A binder at this site has to cover exposed leucines and alanines, offer hydrogen bonds to bare backbone, and accommodate a rim of positively charged arginines. The target is a SnoaL-like domain-containing protein from Pseudomonadota, and the binder is a nanobody with three variable loops, CDR1 to CDR3.

Target sequence: MTEAANRAVVERYARAWEAGDLAALRACYHPDFTLHYFGDHSLAGDHVGLAAALAALVEVSRRTRRRLVRIIDVMAGPERAAVIAREAFERDGVVAELDRVLVYRIADDLLVECWVHDGDQALVDSFLRD

Starting nanobody: EVQLLESGGGEVQPGGSLRLSCAASGFTFSEYYMSWYRQAPGKQREWVSTIRWDGKINYAESVKGRFTISRDNAKNTLYLQMSSLRAEDTAVYYCAKQFPSPDLLNLEEYAYWGQGTLVTVKP

Predicted structure:
């Protein structure tokens, strides 16, 4: 994959996310998509295949009411692309903003793999505990 | 239970205007993204515009400058003011409650849809 091809995919994804265009956002995912979520909570680990990965993200959003505050930056190289996003989490009356780095692998002009890197993993763990 | 009821559709001449409304109940309206989508006969449902929980607005390129989305959180109502209407704007217009997330797969789990209101722009 070229840097330019990876950039086009991740920019399309970030625009759809920021615009709230769910159909366009959904269309960015490869059916073999795998999500790597880190931390010490029941949703941490590898979620293999699009259905499992999205079910995990649905559950993150249900626990935290996760919302996009803004896209900070989009980056692309020949092997990976990244989105730096500020999101807001809310649980039990506590609200926090967090910056996340979403690292993607791209195949067939679709997102095929994502690693979710959090600057404050302990805070994310506290919002996602059972 | 979530309810979304669209109204305001009808027939108009090219260049005309309509205002669509969507009455919402069963959820805390101000906390959600609210969107308009449309579906022409035989076509897939197409995004038109979204107004975010924080008030930020985005439009599809095809309607930018002609349509204005707004919300009244006190009345739990979403609006779409349409002007300079064209034949290609003919469609059923749907109101949607949604929680945009970067990785949504299932629109039904994160979006509730109304029944739609028909807009016909005469040839």
């Amino acid at each position: 994959m070229t840097e330019a091809a990876n950039r086009a995919v991740v920019e399309r994804y970030a625009r759809a996310w920021e615009a709230g265009d769910l159909a366009a956002l959904r269309a960015c995912y490869h059916p073999d998509f795998t999500l790597h979520y880190f931390g010490d909570h029941s949703l941490a680990g590898d979620h293999v295949g699009l259905a499992a990965a999205l079910a995990a993200l649905v559950e993150v959003s249900r626990r935290t009411r996760r919302r996009l505050v803004r896209i900070i930056d989009v980056m692309a190289g020949p092997e990976r692309a990244a989105v730096i996003a500020r999101e807001a989490f809310e649980r039990d009356g506590v609200v926090a903003e967090l910056d996340r780095v979403l690292v993607y692998r791209i195949a067939d002009d679709l997102l095929v793999e994502c690693w979710v890197h959090d600057g404050d993993q302990a805070l994310v763990d506290s919002f996602l505990r059972d | 239970e979530v309810q979304l009821l669209e109204s305001g559709g009808g027939e108009v001449q090219p260049g005309g205007s309509l205002r669509l409304s969507c009455a919402a109940s069963g959820f805390t309206f101000s906390e959600y993204y609210m969107s308009w989508y449309r579906q022409a006969p035989g076509k897939q449902r197409e995004w038109v515009s979204t107004i975010r929980w924080d008030g930020k607005i985005n439009y599809a390129e095809s309607v930018k400058g002609r349509f204005t989305i707004s919300r009244d959180n006190a009345k739990n109502t979403l609006y779409l003011q349409m002007s300079s209407l064209r034949a290609e704007d003919t469609a059923v217009y749907y109101c949607a409650k949604q929680f945009p997330s970067p990785d949504l797969l299932n629109l039904e789990e994160y979006a509730y849809w109304g029944q739609g209101t028909l807009v016909t722009v005469k040839p």

Every structure and outcome here reflects a computer model's view of the interface, not an experiment. Numbering runs sequentially along each chain, without an antibody scheme. Each variant is made from the current lead, initially the starting nanobody, and only improvements carry forward.

## Variant 1

What happens in CDR3 with proline 102 to leucine and alanine 111 to valine?

Result: Predicted affinity is lower. Leu102 keeps proline's contact with target Trp17 but exchanges Arg66 for Gly20 and Leu22, while position 111 still only grazes target Leu22. These contacts leave the decline unexplained.

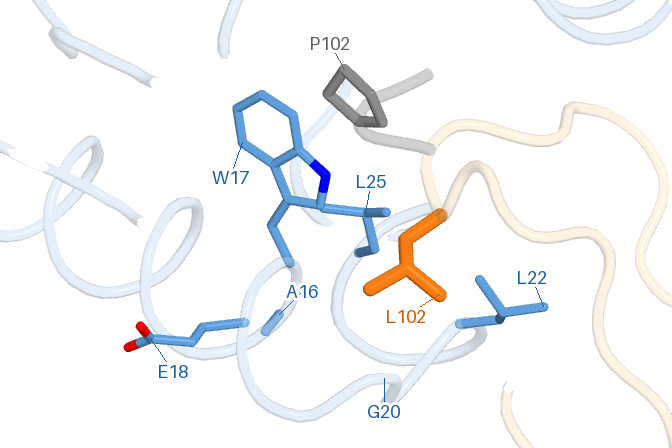
Proline 102 to leucine near target Trp17 and Leu22, with the old side chain gray, the new orange and target residues blue. Only one of the repeated predictions is pictured each time, with dashes for its possible hydrogen bonds; some don't hold up in repeat predictions, and the text doesn't count them.

## Variant 2

How does CDR3 respond to proline 102 to valine and tyrosine 110 to valine?

Result: Computed binding goes down sharply. Pro102 normally meets target Trp17 and Arg66, and Tyr110 meets target Val58, but the variant cannot be placed reliably. Lost loop rigidity or aromatic surface could be responsible.

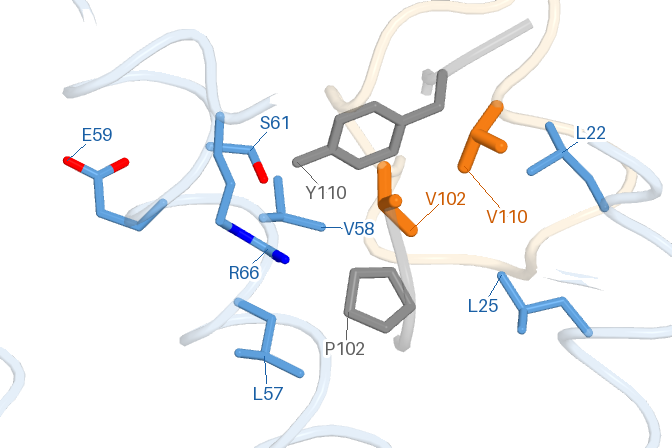
Valines 102 and 110 overlaid on the earlier pose, near target Val58 and Arg66.

## Variant 3

What follows serine 101 to valine and leucine 105 to tryptophan, both in CDR3?

Result: Predicted affinity is lower. In the current lead, Ser101 hydrogen-bonds to target Arg66 and Leu105 rests against target Arg26 and Leu54. The new pose is uncertain, so crowding by tryptophan is only a possibility.

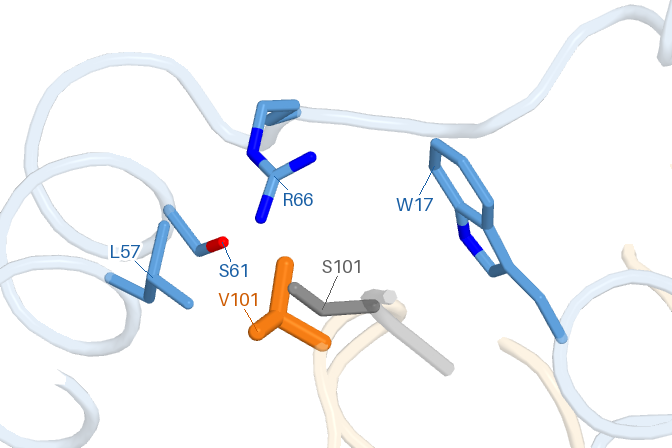
Serine 101 to valine, near target Ser61 and Arg66.

## Variant 4

What does serine 101 to tyrosine do alone?

Result: Computed binding holds steady. The ring replaces a hydrogen bond to target Arg66 with packing along Ser61, Arg65 and Arg66, perhaps an even trade.

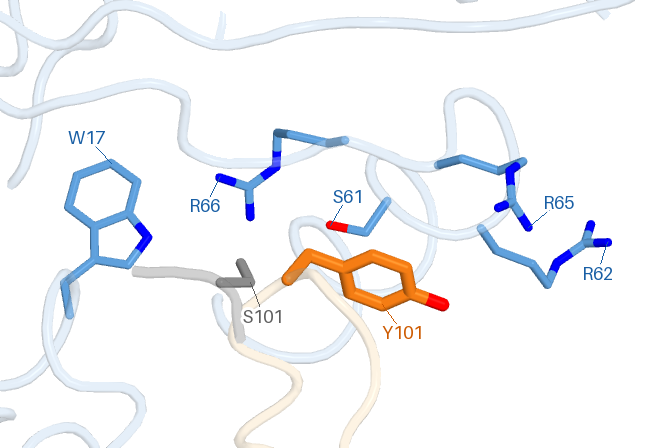
Serine 101 to tyrosine, beside target Ser61, Arg65 and Arg66.

## Variant 5

What about tyrosine 33 to arginine in CDR1 with tryptophan 53 to proline in CDR2?

Result: Predicted affinity is much lower. The original rings lie against target Gly20 and Arg67 respectively, and no dependable pose emerges without them. Added positive charge may suit this rim poorly, or proline may distort CDR2.

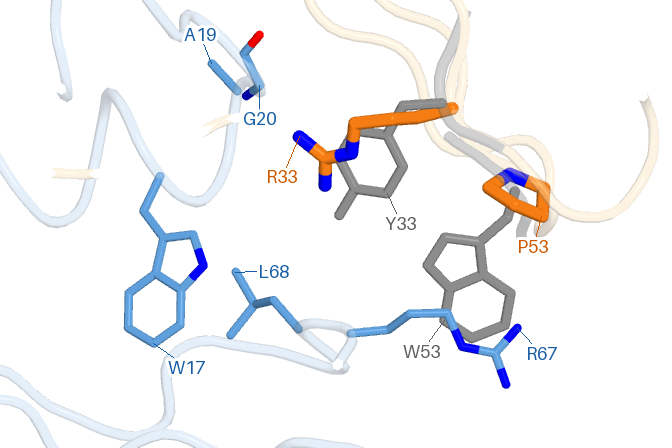
Arginine 33 and proline 53 overlaid on the earlier pose, near target Gly20 and Arg67.

## Variant 6

How does tyrosine 32 to aspartate in CDR1 combine with serine 101 to tyrosine?

Result: Computed binding goes up, making this the current lead. The pose shifts, and Tyr101 hydrogen-bonds to target Tyr13 while contacting Trp17, Leu57 and Arg66. Position 32 loses its faint touch on target Arg65. Since Tyr101 alone is neutral, Asp32 appears to matter, possibly through longer-range attraction to the arginines.

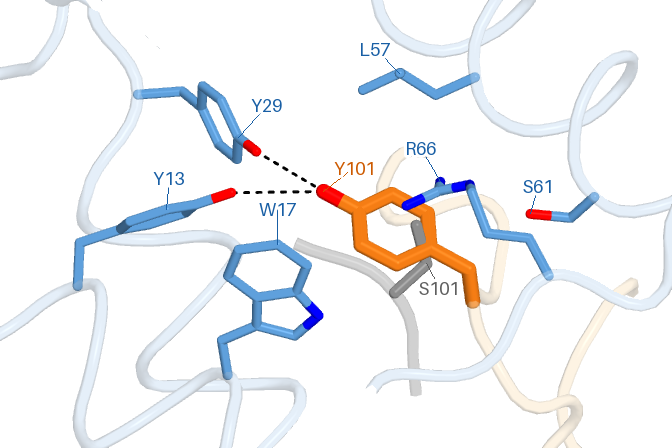
Serine 101 to tyrosine, among target Tyr13, Trp17 and Leu57.

## Variant 7

What comes of glutamate 31 to serine in CDR1 and tyrosine 101 to phenylalanine?

Result: Predicted affinity is about the same. Ser31 replaces a salt bridge to target Arg65 with hydrogen bonds. Phe101 loses the bond to target Tyr13 and most of its packing, suggesting that neither is essential.

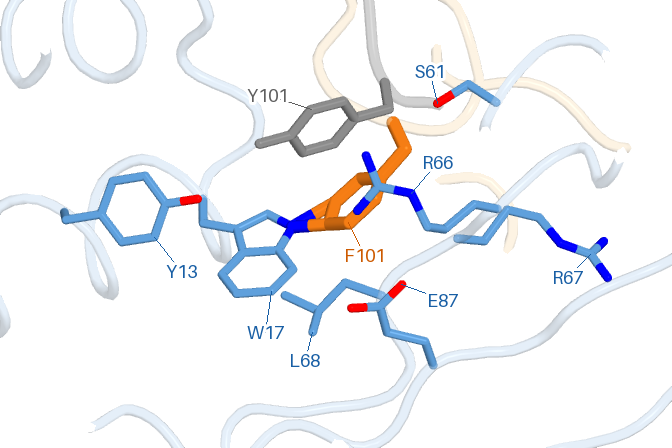
Tyrosine 101 to phenylalanine, near target Tyr13, Ser61 and Arg66.

## Variant 8

Where do glutamate 31 to aspartate and, in CDR2, asparagine 58 to phenylalanine take the design?

Result: Predicted affinity is higher, and both substitutions stay. The shorter Asp31 loses the salt bridge to target Arg65, while Phe58 extends contact from target Ala19 to Glu18. Broader coverage of this helix end may help, though neither substitution is tested alone.

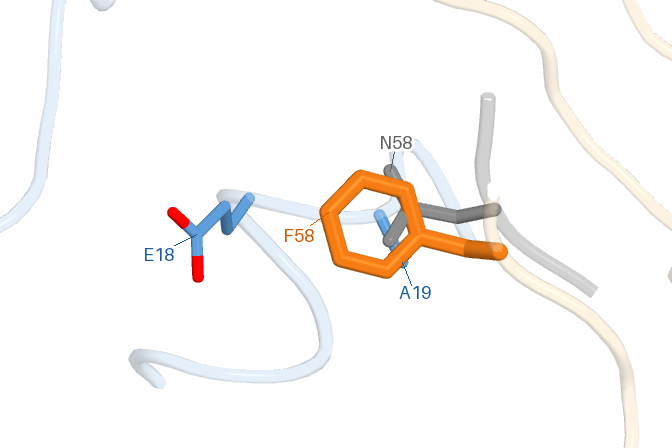
Asparagine 58 to phenylalanine, beside target Glu18 and Ala19.

## Variant 9

Does tyrosine 33 to phenylalanine make a difference?

Result: Computed binding barely moves. Either ring covers target Gly20, whose lack of a side chain permits close approach, so the hydroxyl seems dispensable here.

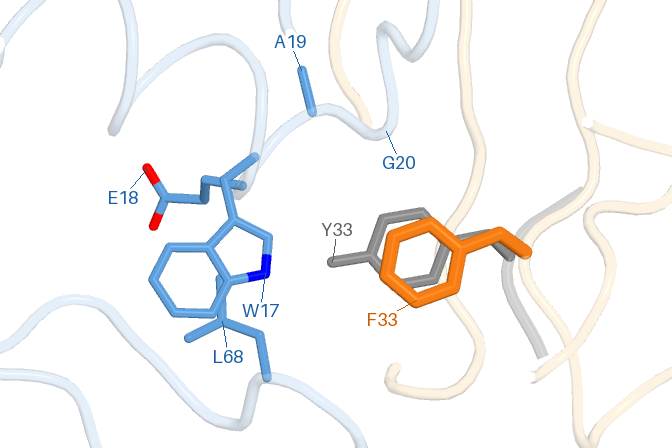
Tyrosine 33 to phenylalanine, near target Gly20.

## Variant 10

How do aspartate 103 to tryptophan and leucine 105 to isoleucine affect CDR3?

Result: Predicted affinity is essentially unchanged. Where Asp103 only brushes target Val58, Trp103 lies against target Leu54 and Leu57, and Ile105 retains contact with Leu54. Binder Leu104, however, leaves target Leu25 and Arg26, which may cancel the gain.

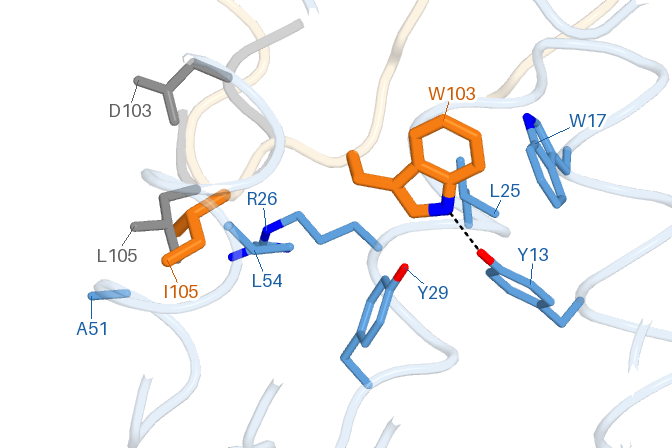
Tryptophan 103 and isoleucine 105 substitutions, near target Arg26 and Leu54.

## Variant 11

What follows aspartate 31 to threonine and tyrosine 110 to alanine?

Result: Computed binding goes down steeply, with no trustworthy pose. In the current lead, Asp31 hardly reaches target Arg67, whereas Tyr110 now covers target Leu22. Losing the ring is the likelier cause, but the pairing prevents certainty.

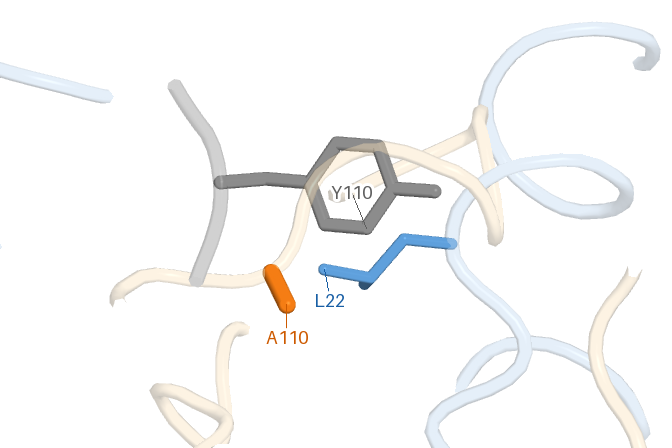
Tyrosine 110 to alanine overlaid on the earlier pose, beside target Leu22.

## Variant 12

What does phenylalanine 58 to tyrosine do?

Result: Predicted affinity is higher, and Tyr58 joins the current lead. Both rings contact target Glu18 and Ala19; elsewhere, binder Tyr110 replaces Leu107 against target Ala23. The hydroxyl may suit a partly exposed position, but no new hydrogen bond explains the gain.

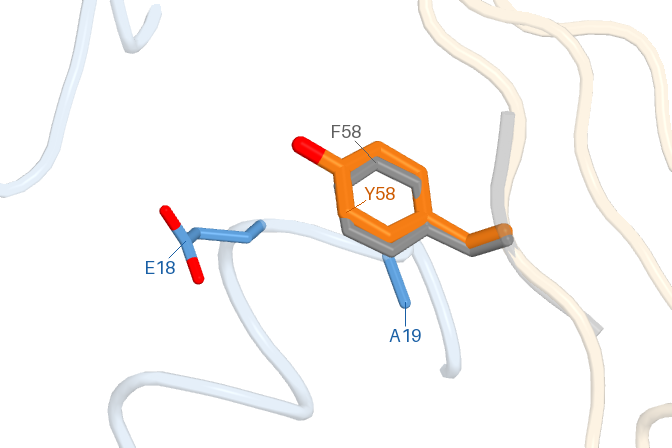
Phenylalanine 58 to tyrosine, beside target Glu18 and Ala19.

## Variant 13

How does phenylalanine 99 to histidine in CDR3 fare?

Result: Computed binding stays level. Neither side chain touches the target consistently, which probably explains the tolerance.

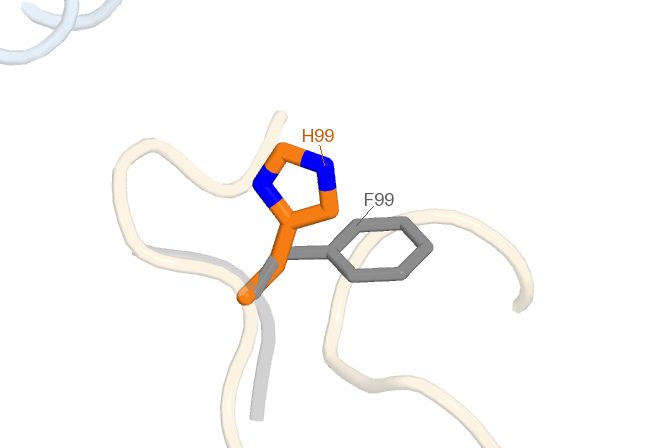
Phenylalanine 99 to histidine, with no target residue close enough to draw.

## Variant 14

What about arginine 52 to leucine in CDR2 with tyrosine 101 to threonine?

Result: Predicted affinity is far lower, and the pose moves. Leucine cannot reproduce arginine's hydrogen bonds to the backbone of target Leu68 and Val69. The smaller threonine gives up tyrosine's packing, by now on target Val58, Ser61 and Arg62. Either loss could matter.

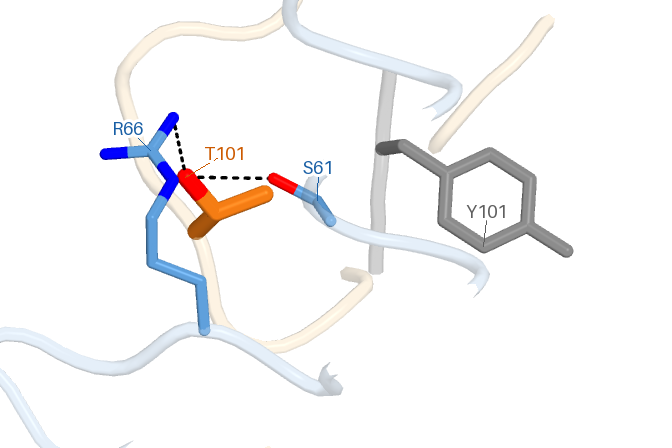
Tyrosine 101 to threonine in the new pose, near target Ser61 and Arg66.

## Variant 15

How does CDR3 take proline 100 to aspartate and tyrosine 110 to asparagine?

Result: Computed binding goes down. Asp100 turns a marginal contact into a salt bridge with target Arg65, while Asn110 keeps target Leu22 but loses Ala23. The charge pair apparently cannot offset lost ring packing or proline stiffness.

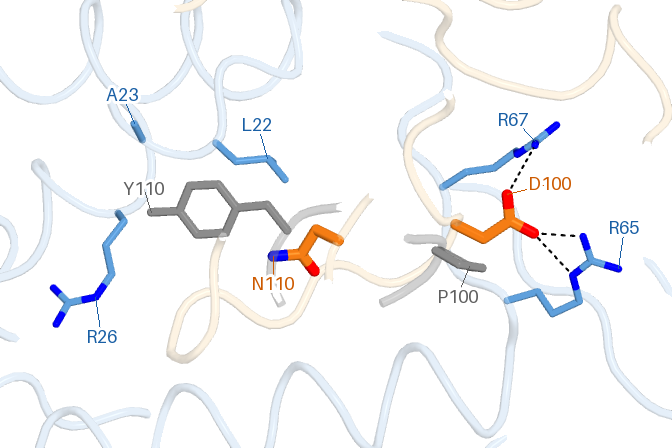
Aspartate 100 and asparagine 110 substitutions, near target Leu22, Ala23 and Arg65.

## Variant 16

What happens with leucine 107 to proline in CDR3?

Result: Predicted affinity is lower. Leu107 has no stable contact and Pro107 merely skims target Leu22, yet binder Tyr101 leaves target Val58 and Arg62. Proline may therefore act by reshaping the loop.

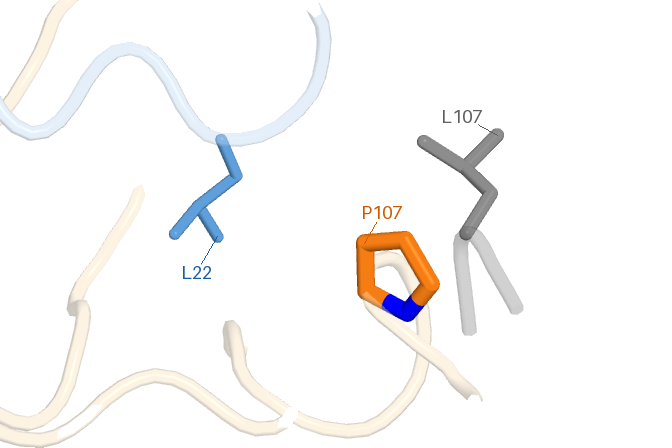
Leucine 107 to proline, near target Leu22.

## Variant 17

What comes of tryptophan 53 to serine with phenylalanine 99 to histidine?

Result: Computed binding goes up, and both are kept. Neither new side chain holds a target contact. Binder Asp32 takes over from tryptophan against target Arg67, and binder Tyr33 gains a hydrogen bond to the backbone of target Trp17. Binder Arg52 loses its bond to target Val69 and nears the like-charged Arg67. Because His99 alone is neutral, removing the bulky ring probably helps, perhaps by making room for Asp32.

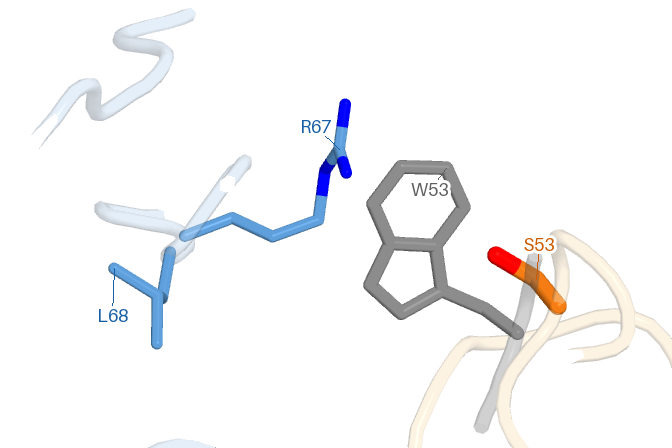
Tryptophan 53 to serine, near target Arg67 and Leu68.

## Variant 18

How do aspartate 32 to asparagine and leucine 105 to phenylalanine fare?

Result: Predicted affinity is much lower, and the binder shifts. Uncharged Asn32 loses target Arg67. Leu105 nestles among target Arg26, Leu50, Ala51 and Leu54, whereas phenylalanine retains only Leu54. Lost charge and poorer shape fit are both plausible causes.

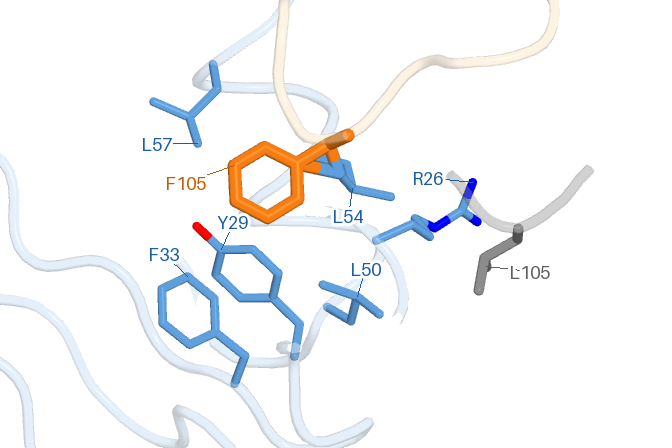
Leucine 105 to phenylalanine in the new pose, near target Arg26, Leu50 and Leu54.

## What the predictions favor

The best design is variant 17, with a confidently modelled interface and far higher predicted affinity than the start. It carries Asp31, Asp32, Ser53, Tyr58, His99 and Tyr101.

Final sequence: EVQLLESGGGEVQPGGSLRLSCAASGFTFSDDYMSWYRQAPGKQREWVSTIRSDGKIYYAESVKGRFTISRDNAKNTLYLQMSSLRAEDTAVYYCAKQHPYPDLLNLEEYAYWGQGTLVTVKP

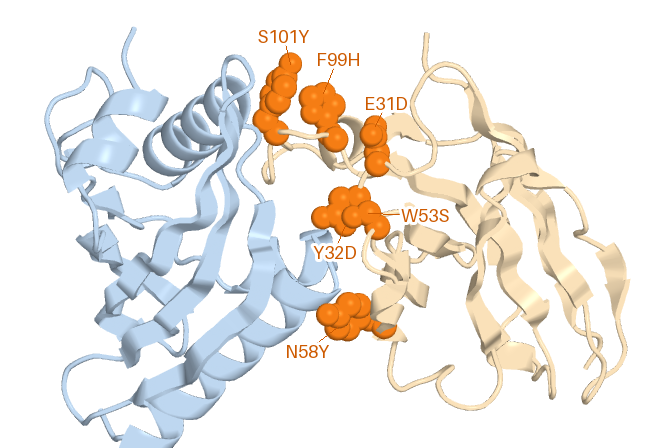
The final complex, with the target pale blue, the binder pale orange and substituted side chains as orange spheres.

The predictions favor hydrophobic coverage from CDR3. Binder Pro102, Leu104 and Tyr110 surround target Leu22, an aliphatic side chain at binder position 105 meets target Leu54, and an aromatic ring at binder position 101 lies along the helix bearing target Val58.

Around target Ala19 and Gly20, they favor rings at binder positions 33 and 58, preferably tyrosine at 58. Binder Trp47 adds packing, while Tyr33, Tyr37, Thr50 and Arg52 hydrogen-bond to the target backbone. Near target Arg67, the preferred binder combination is an acid at 32 and a small polar residue at 53.

The predictions argue against proline at binder position 107. Less certainly, because the substitutions come in pairs, they also disfavor shrinking Tyr110, placing aromatics at 105, introducing Arg33 or Pro53, and replacing Arg52, Pro100 or Pro102.